The starting design is a 93-residue minibinder with four helices, set against a CARDB domain-containing protein from Archaeoglobus veneficus.

Target: MENLQLIAESIRFSNPVPSPGEKVRIEAKISNADEEPCSFVAVFYWAPEIIMSPQQAAMYATPEYEIHRQDVELRGRESISISFEWEAKEGFKCVFFYAK

Starting binder: RKKRYEKLAERIVDKVFKEIEKSKLYKKYKKFLKRLKKALIDMLKHNMSFSRQNIRRMFIEEFGGDVPEEEVDDIGDILEDGIDEYVEELLNN

In silico complex, binder last:
């Protein structure tokens, strides 16, 4: 039974309204709410529309929209912060997270 | 275990939006805020959340440039505090 609870509390931008091509620093906090340790690949995506449902997120969780990926190991009840730079794409409206 | 997280998400989001409902901002943005409430519950139940960036862009998409940044930030502050509370309860219980 794999009922891990992973939460990306916030994804923050160094500049919340970047121009196309502008480098921004993105920071996110990921928390494992389960007692058991977990391993996953944290993958961040951009989207040309606001994501308001998991089904919408699935439409853009593809290599075309991938920004950053990172292997993560978390102990139970542990949190980490992930930080990376991204060249803002023209037409982006949000960045979101998937654990794979 | 999963139903416990779902009930917590519903409880916290209800608490957050009761606070928003006390404000003048609720009357001004009522239809949008009701949609946001439902979306936030659904997102939290699937281990996702809204960033302050997403909230700002949702307002811009829905209302254009006529939304005062202070009002967006006020709503964003309330939502972020609630999401932090949700995560804290998960991590400590």
């Amino acid at each position: 039974m794999e009922n891990l609870q992973l939460i990306a509390e916030s994804i923050r931008f160094s500049n919340p309204v970047p121009s196309p091509g502008e480098k921004v620093r993105i920071e996110a906090k990921i928390s494992n709410a389960d007692e058991e340790p977990c391993s996953f690949v944290a993958v961040f995506y951009w989207a040309p529309e606001i994501i308001m449902s998991p089904q919408q997120a699935a439409m853009y969780a593809t290599p075309e929209y991938e920004i950053h990926r990172q292997d993560v190991e978390l102990r139970g009840r542990e949190s980490i912060s992930i930080s990376f730079e991204w060249e803002a794409k023209e037409g982006f409206k949000c960045v979101f997270f998937y654990a794979k | 275990r999963k139903k416990r997280y779902e009930k917590l998400a519903e409880r916290i989001v209800d608490k957050v939006f009761k606070e928003i409902e006390k404000s003048k901002l609720y009357k001004k943005y009522k239809k949008f805020l009701k949609r946001l409430k439902k979306a936030l519950i659904d997102m939290l139940k699937h281990n996702m959340s809204f960033s302050r960036q997403n909230i700002r862009r949702m307002f811009i998409e829905e209302f254009g440039g006529d939304v005062p940044e202070e009002e967006v930030d006020d709503i964003g502050d309330i939502l972020e505090d609630g999401i932090d509370e949700y995560v804290e309860e998960l991590l400590n219980n």

The binder's helix 2 rests on target M52, S53 and P54, and the following loop reaches target L6 and I11. Helix 3 meets target F13, I50 and K93, while helix 4 lies across the strand carrying target I7 and E9.

All structures and outcomes here come from computation, not from an assay. Each round makes one or two swaps in the template, the best design so far. Residues belong to the binder unless marked as the target's.

## Round 1

Do D to N at position 42 and M to A at position 43 make the modelled binder stick better?

Prediction: No, binding worsens, and the template stays. In helix 2, D42 touches target P54, and M43 touches target M52 and S53. The variant has no reliable placement, but losing methionine's long nonpolar side chain is a plausible cause.

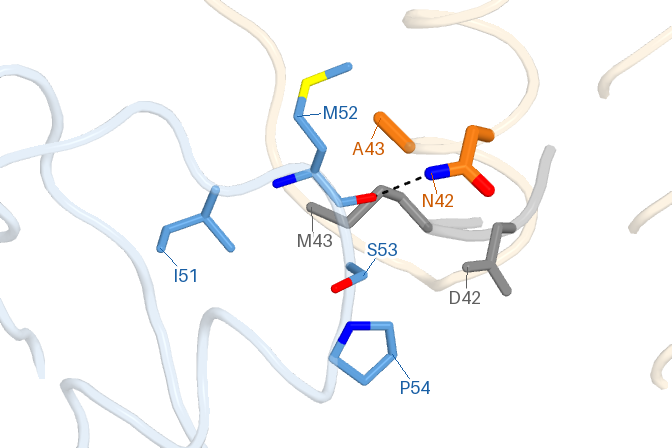
D to N at position 42 and M to A at 43 near target M52 and P54, with old side chains gray, new ones orange and target residues blue. In every panel, a dashed line is a polar contact in that particular model; some don't hold up in repeat predictions, and the text doesn't count them.

## Round 2

Do L to A at position 44 and N to A at position 54 make the computed association less stable?

Prediction: No, stability is about the same, and neither swap is kept. Position 44 has no lasting target contact either way, and position 54 only grazes target I50, K93 and C94, so there seems little to lose.

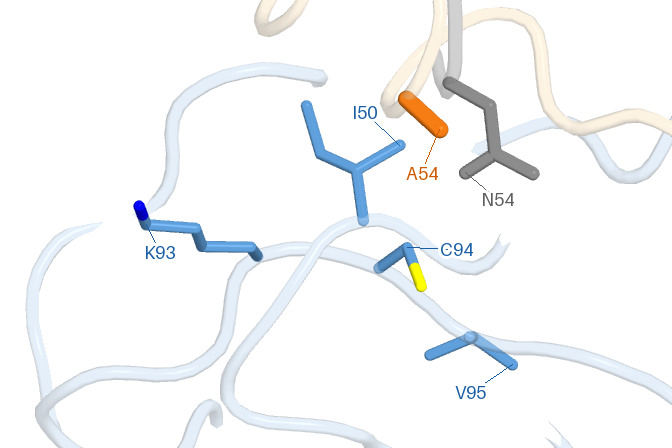
N to A at position 54, beside target I50, K93, C94 and V95.

## Round 3

Does E to Y at position 80 sacrifice predicted binding strength?

Prediction: No, strength improves greatly, and this becomes the template. E80 in helix 4 hardly reaches target R12, whereas tyrosine lies against target E9 and S10. A broad, uncharged ring may suit this strand better than an acid. The binder also shifts, bringing I12 onto target I7, so the benefit may be partly indirect.

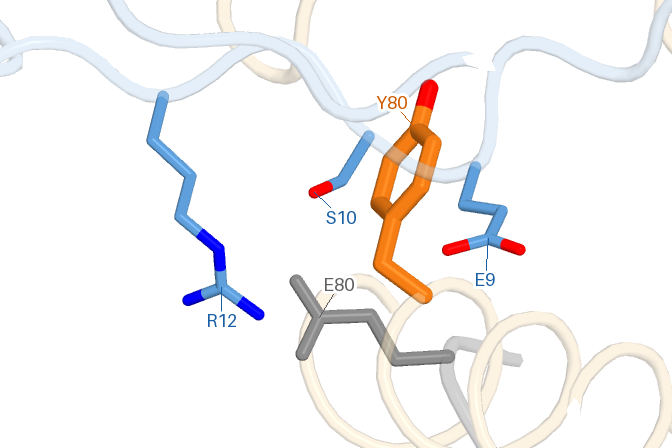
E to Y at position 80, beside target E9, S10 and R12.

## Round 4

Do M to L at position 48 and V to T at position 87 disrupt the modelled association?

Prediction: Yes, severely, so both are dropped. Leucine keeps the loop methionine's contacts with target P54, A57 and Y98. In helix 4, V87 touches target I7 and E9, but the more polar threonine loses I7. That may be the cost, though either swap could contribute.

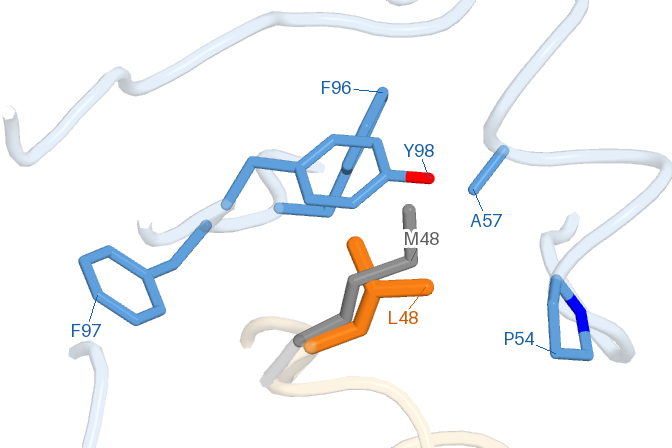
M to L at position 48, beside target P54, A57 and Y98.

## Round 5

What would you expect from Y to F at position 5 and R to N at position 57?

Prediction: Probably stronger binding, and both join the template. Without its hydroxyl, the helix 1 ring gives up a hydrogen bond to target D34 and settles along target L4 to I7, a largely nonpolar stretch. In helix 3, N57 trades arginine's contact with target I50 for a hydrogen bond to the backbone of target K93. Either could explain the gain.

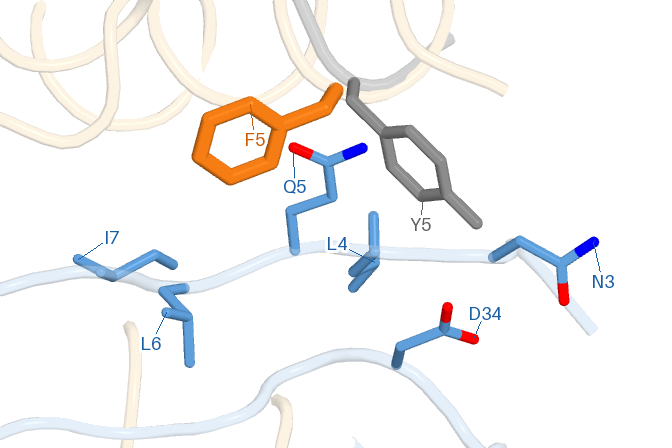
Y to F at position 5, beside target L4 to I7 and D34.

## Round 6

Do R to K at position 56 and V to P at position 87 give a better predicted grip?

Prediction: No, binding is much worse, and the template stands. Position 56 only brushes target V17 either way. Proline keeps valine's contact with target I7 but loses target E9, and, lacking a backbone NH, may distort helix 4.

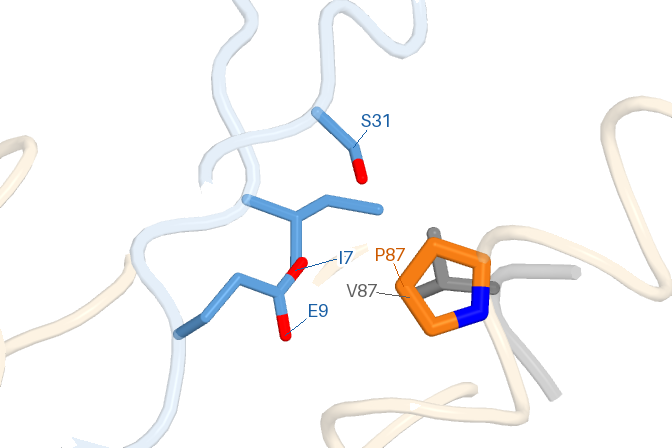
V to P at position 87, beside target I7, E9 and S31.

## Round 7

Do D to V at position 42 and E to Q at position 88 destabilize the modelled complex?

Prediction: No, stability is similar, and the template is unchanged. Valine rests on target P54 as aspartate does. Q88 replaces a salt bridge to target K29 with hydrogen bonds to target E9 and S79, perhaps an even trade.

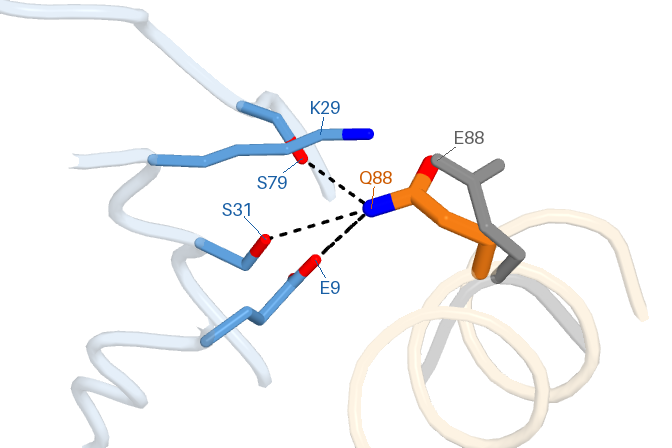
E to Q at position 88, beside target E9, K29 and S79.

## Round 8

Does V to Y at position 87 sacrifice computed binding strength?

Prediction: Yes, a great deal, so valine stays. Tyrosine still touches target I7, but both it and Y80 lose target E9. This lone swap suggests that the site fits a compact side chain and has little room for a ring.

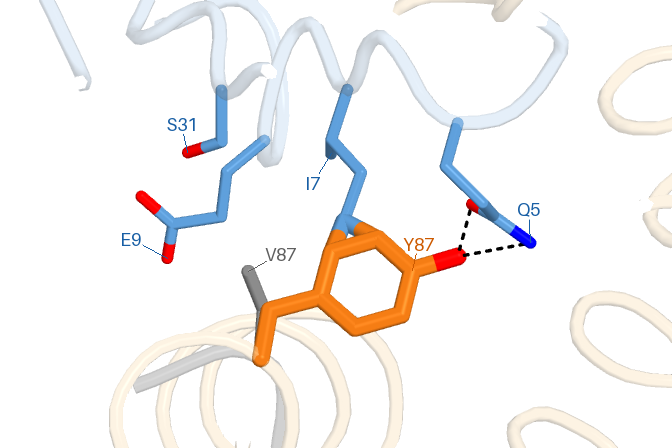
V to Y at position 87, beside target I7, E9 and S31.

## Round 9

Do L to Y at position 90 and L to G at position 91 disrupt the predicted association?

Prediction: Yes, association suffers, and neither is kept. Y90 gains packing against target A33 and R77, but G91 largely gives up leucine's hold on target R77. Glycine may also fray the end of helix 4.

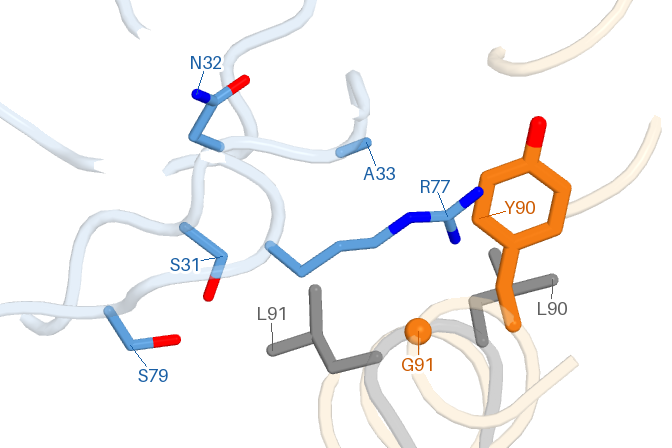
L to Y at position 90 and L to G at 91, beside target A33 and R77.

## Round 10

What would you expect from L to F at position 8 and M to D at position 48?

Prediction: Likely much weaker binding, so the template stays. L8 only skims target A33, while M48 nestles against target P54, A57 and Y98. The variant cannot be placed with confidence, plausibly because a charge is costly in that largely nonpolar patch.

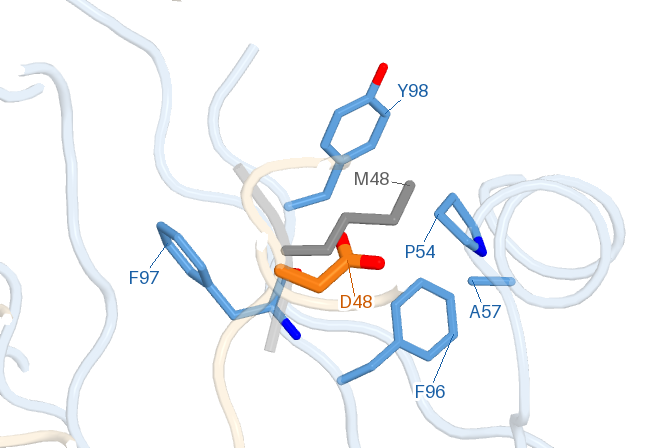
M to D at position 48, overlaid on the template's pose near target P54, A57 and Y98.

## Round 11

Do D to L at position 42 and E to A at position 88 make the modelled binder hold tighter?

Prediction: No, binding stays roughly level, and neither is adopted. L42 still meets target P54, and A88 loses the salt bridge to target K29. As in round 7, both acids look dispensable, which points toward M43 as the loss that matters in round 1.

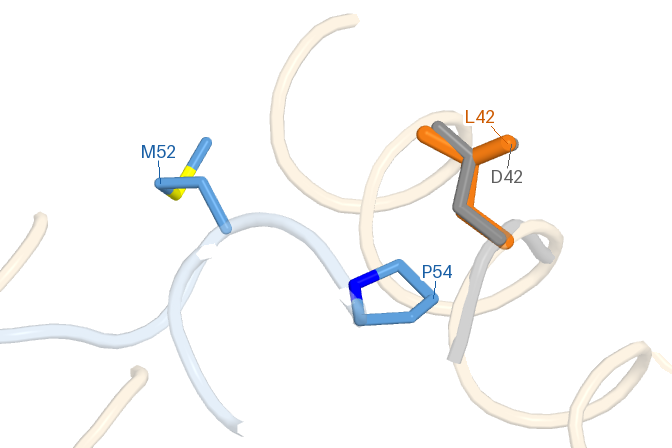
D to L at position 42, beside target M52 and P54.

## Round 12

Do S to A at position 51 and R to N at position 56 make the computed association less stable?

Prediction: Yes, far less stable, and both are discarded. In the loop, S51 touches target I11 and hydrogen-bonds to the backbone of target V95 through both its backbone and its hydroxyl. R56 scarcely reaches target V17. The variant finds no dependable pose, and the missing hydroxyl is the likelier reason.

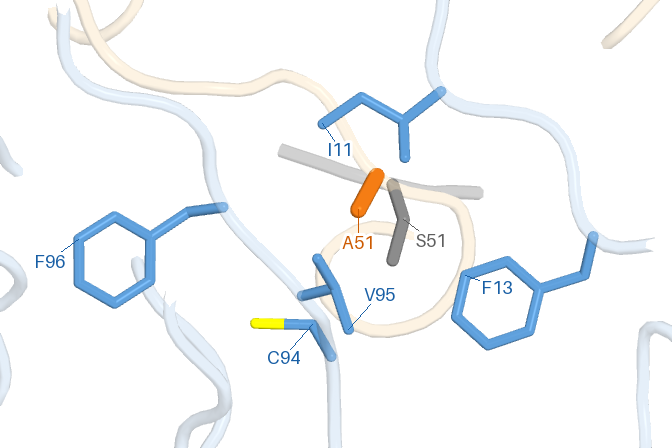
S to A at position 51, overlaid on the template's pose near target I11 and V95.

## Round 13

Do R to K at position 1 and D to E at position 84 cost predicted binding strength?

Prediction: No, strength improves, giving a new template. Position 1 makes only glancing contact in this comparison. D84 pairs with target K29 but sits near the like-charged target E9. The longer glutamate hydrogen-bonds to target S10 and forms a salt bridge with target R12, possibly easing that repulsion.

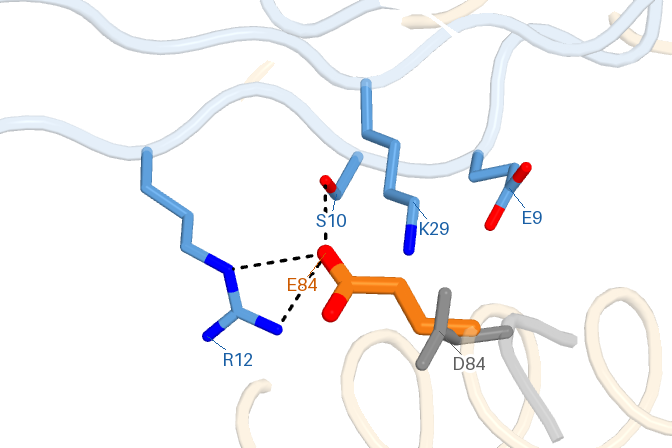
D to E at position 84, beside target E9, S10, R12 and K29.

## Round 14

Do S to I at position 49 and R to E at position 52 disrupt the modelled association?

Prediction: No, association is promoted, and both enter the template. I49 loses serine's hydrogen bond to target A8 but keeps the backbone pairing with target F97 and extends its packing to target S10. E52 removes a positive charge near target R12, touches target P16 and hydrogen-bonds to the backbone of target F13. Both may help.

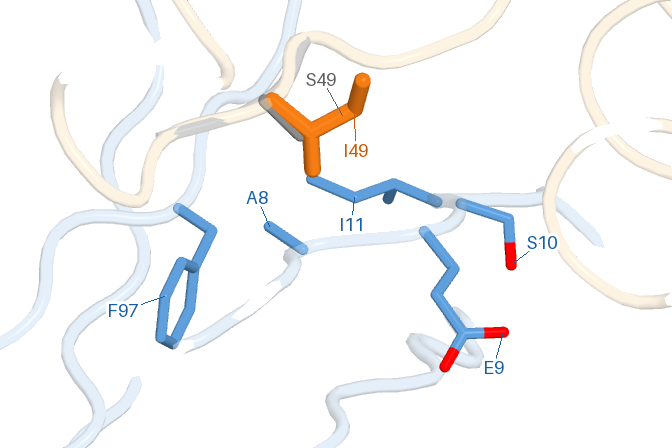
S to I at position 49, beside target A8, S10, I11 and F97.

## Round 15

What would you expect from D to E at position 77 and E to I at position 84?

Prediction: Roughly unchanged binding, so the template holds. Position 77 stays at the fringe of target R12. I84 gives up glutamate's polar bonds and leans on target E9 and K29. Perhaps being rid of aspartate matters more here than the salt bridge to target R12.

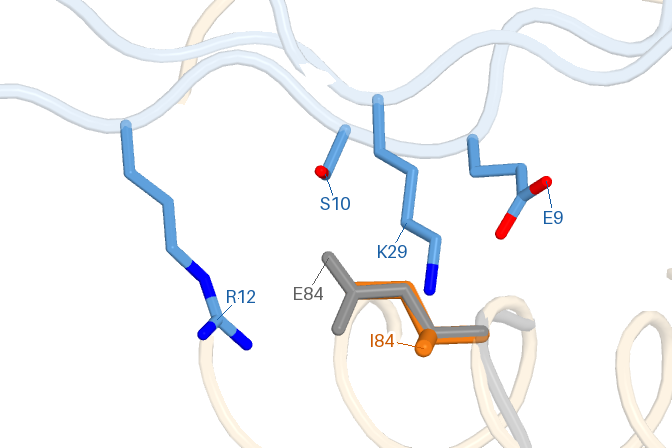
E to I at position 84, beside target E9, S10, R12 and K29.

## Round 16

Do K to Y at position 1 and N to L at position 47 improve predicted binding?

Prediction: No, binding worsens, and both are dropped. In the current template, K1 forms a salt bridge with target D34, and N47 hydrogen-bonds to the backbone of target L4 and L6. The swaps remove these links, and new contacts with target L4 and A99 apparently fail to compensate.

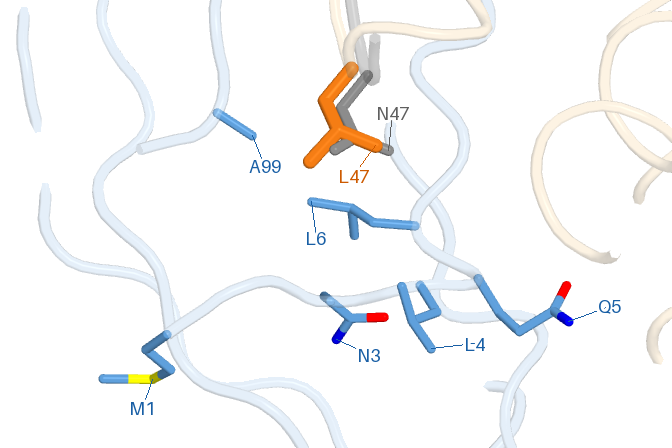
N to L at position 47, beside target L4, L6 and A99.

## Round 17

Do A to S at position 39 and Q to T at position 53 destabilize the computed complex?

Prediction: No, stability is much the same, and neither carries forward. S39 stays against target M52 and adds a hydrogen bond to its backbone. T53 loses one to target P16 but keeps packing on target F13 and F92. These changes may be minor or may cancel.

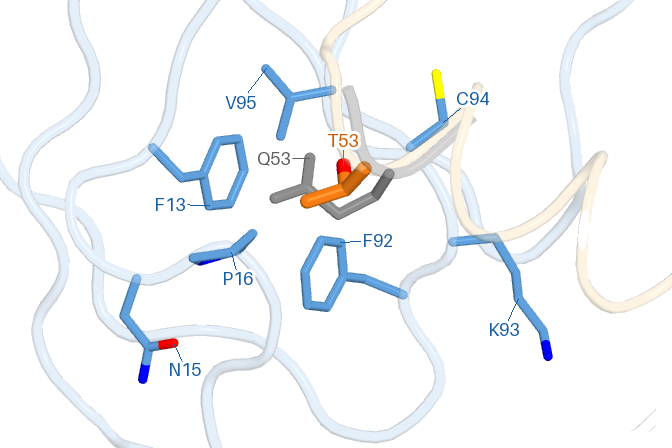
Q to T at position 53, beside target F13, P16 and F92.

## Round 18

Do L to Y at position 44 and H to L at position 46 sacrifice modelled binding strength?

Prediction: Yes, strength falls, and the template stays. L44 hardly meets the target, whereas tyrosine presses on target I7 and A8 and hydrogen-bonds to that strand's backbone. Position 46 touches target P54 either way. Some helix 3 contacts change, but the contacts do not clearly explain the decline.

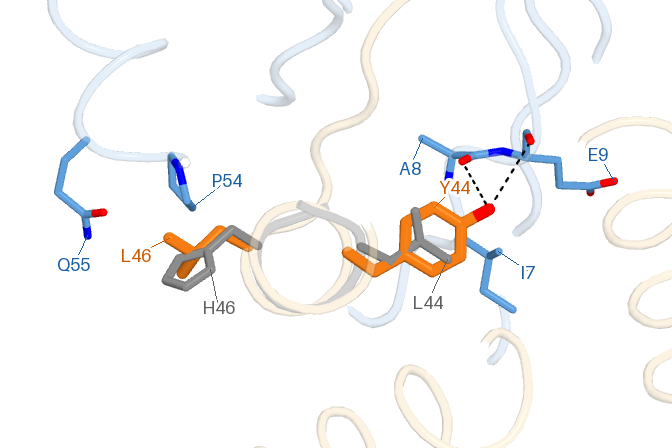
L to Y at position 44 and H to L at 46, beside target I7, A8, E9 and P54.

## What the target wants

The best design is the template from round 14, predicted to bind far better than the start. It carries K1, F5, I49, E52, N57, Y80 and E84.

Final binder: KKKRFEKLAERIVDKVFKEIEKSKLYKKYKKFLKRLKKALIDMLKHNMIFSEQNIRNMFIEEFGGDVPEEEVDDIGDILYDGIEEYVEELLNN

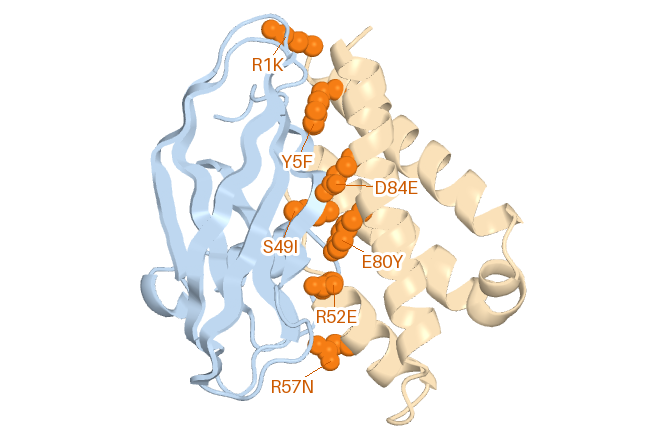
The final complex, with the target pale blue, the binder pale orange and changed side chains as orange spheres.

The predictions favor a central loop that hydrogen-bonds to the target's backbone through small polar side chains, N47 and S51, and packs through nonpolar ones, M48 and I49. Around it, they favor nonpolar M43 near target P54, F5 along target Q5 to I7, and N57 at the backbone of target K93. In helix 4, they favor aromatic Y80, compact nonpolar V87 and leucines at 90 and 91. Only positions 80 and 87 are tested alone, so the other preferences are inferred from paired swaps.

Positions 42 and 88 appear tolerant, and position 84 accepts glutamate or isoleucine. The predictions argue against like charges close to target E9 or R12, a charge at position 48, and a bulky, polar or helix-breaking residue at position 87.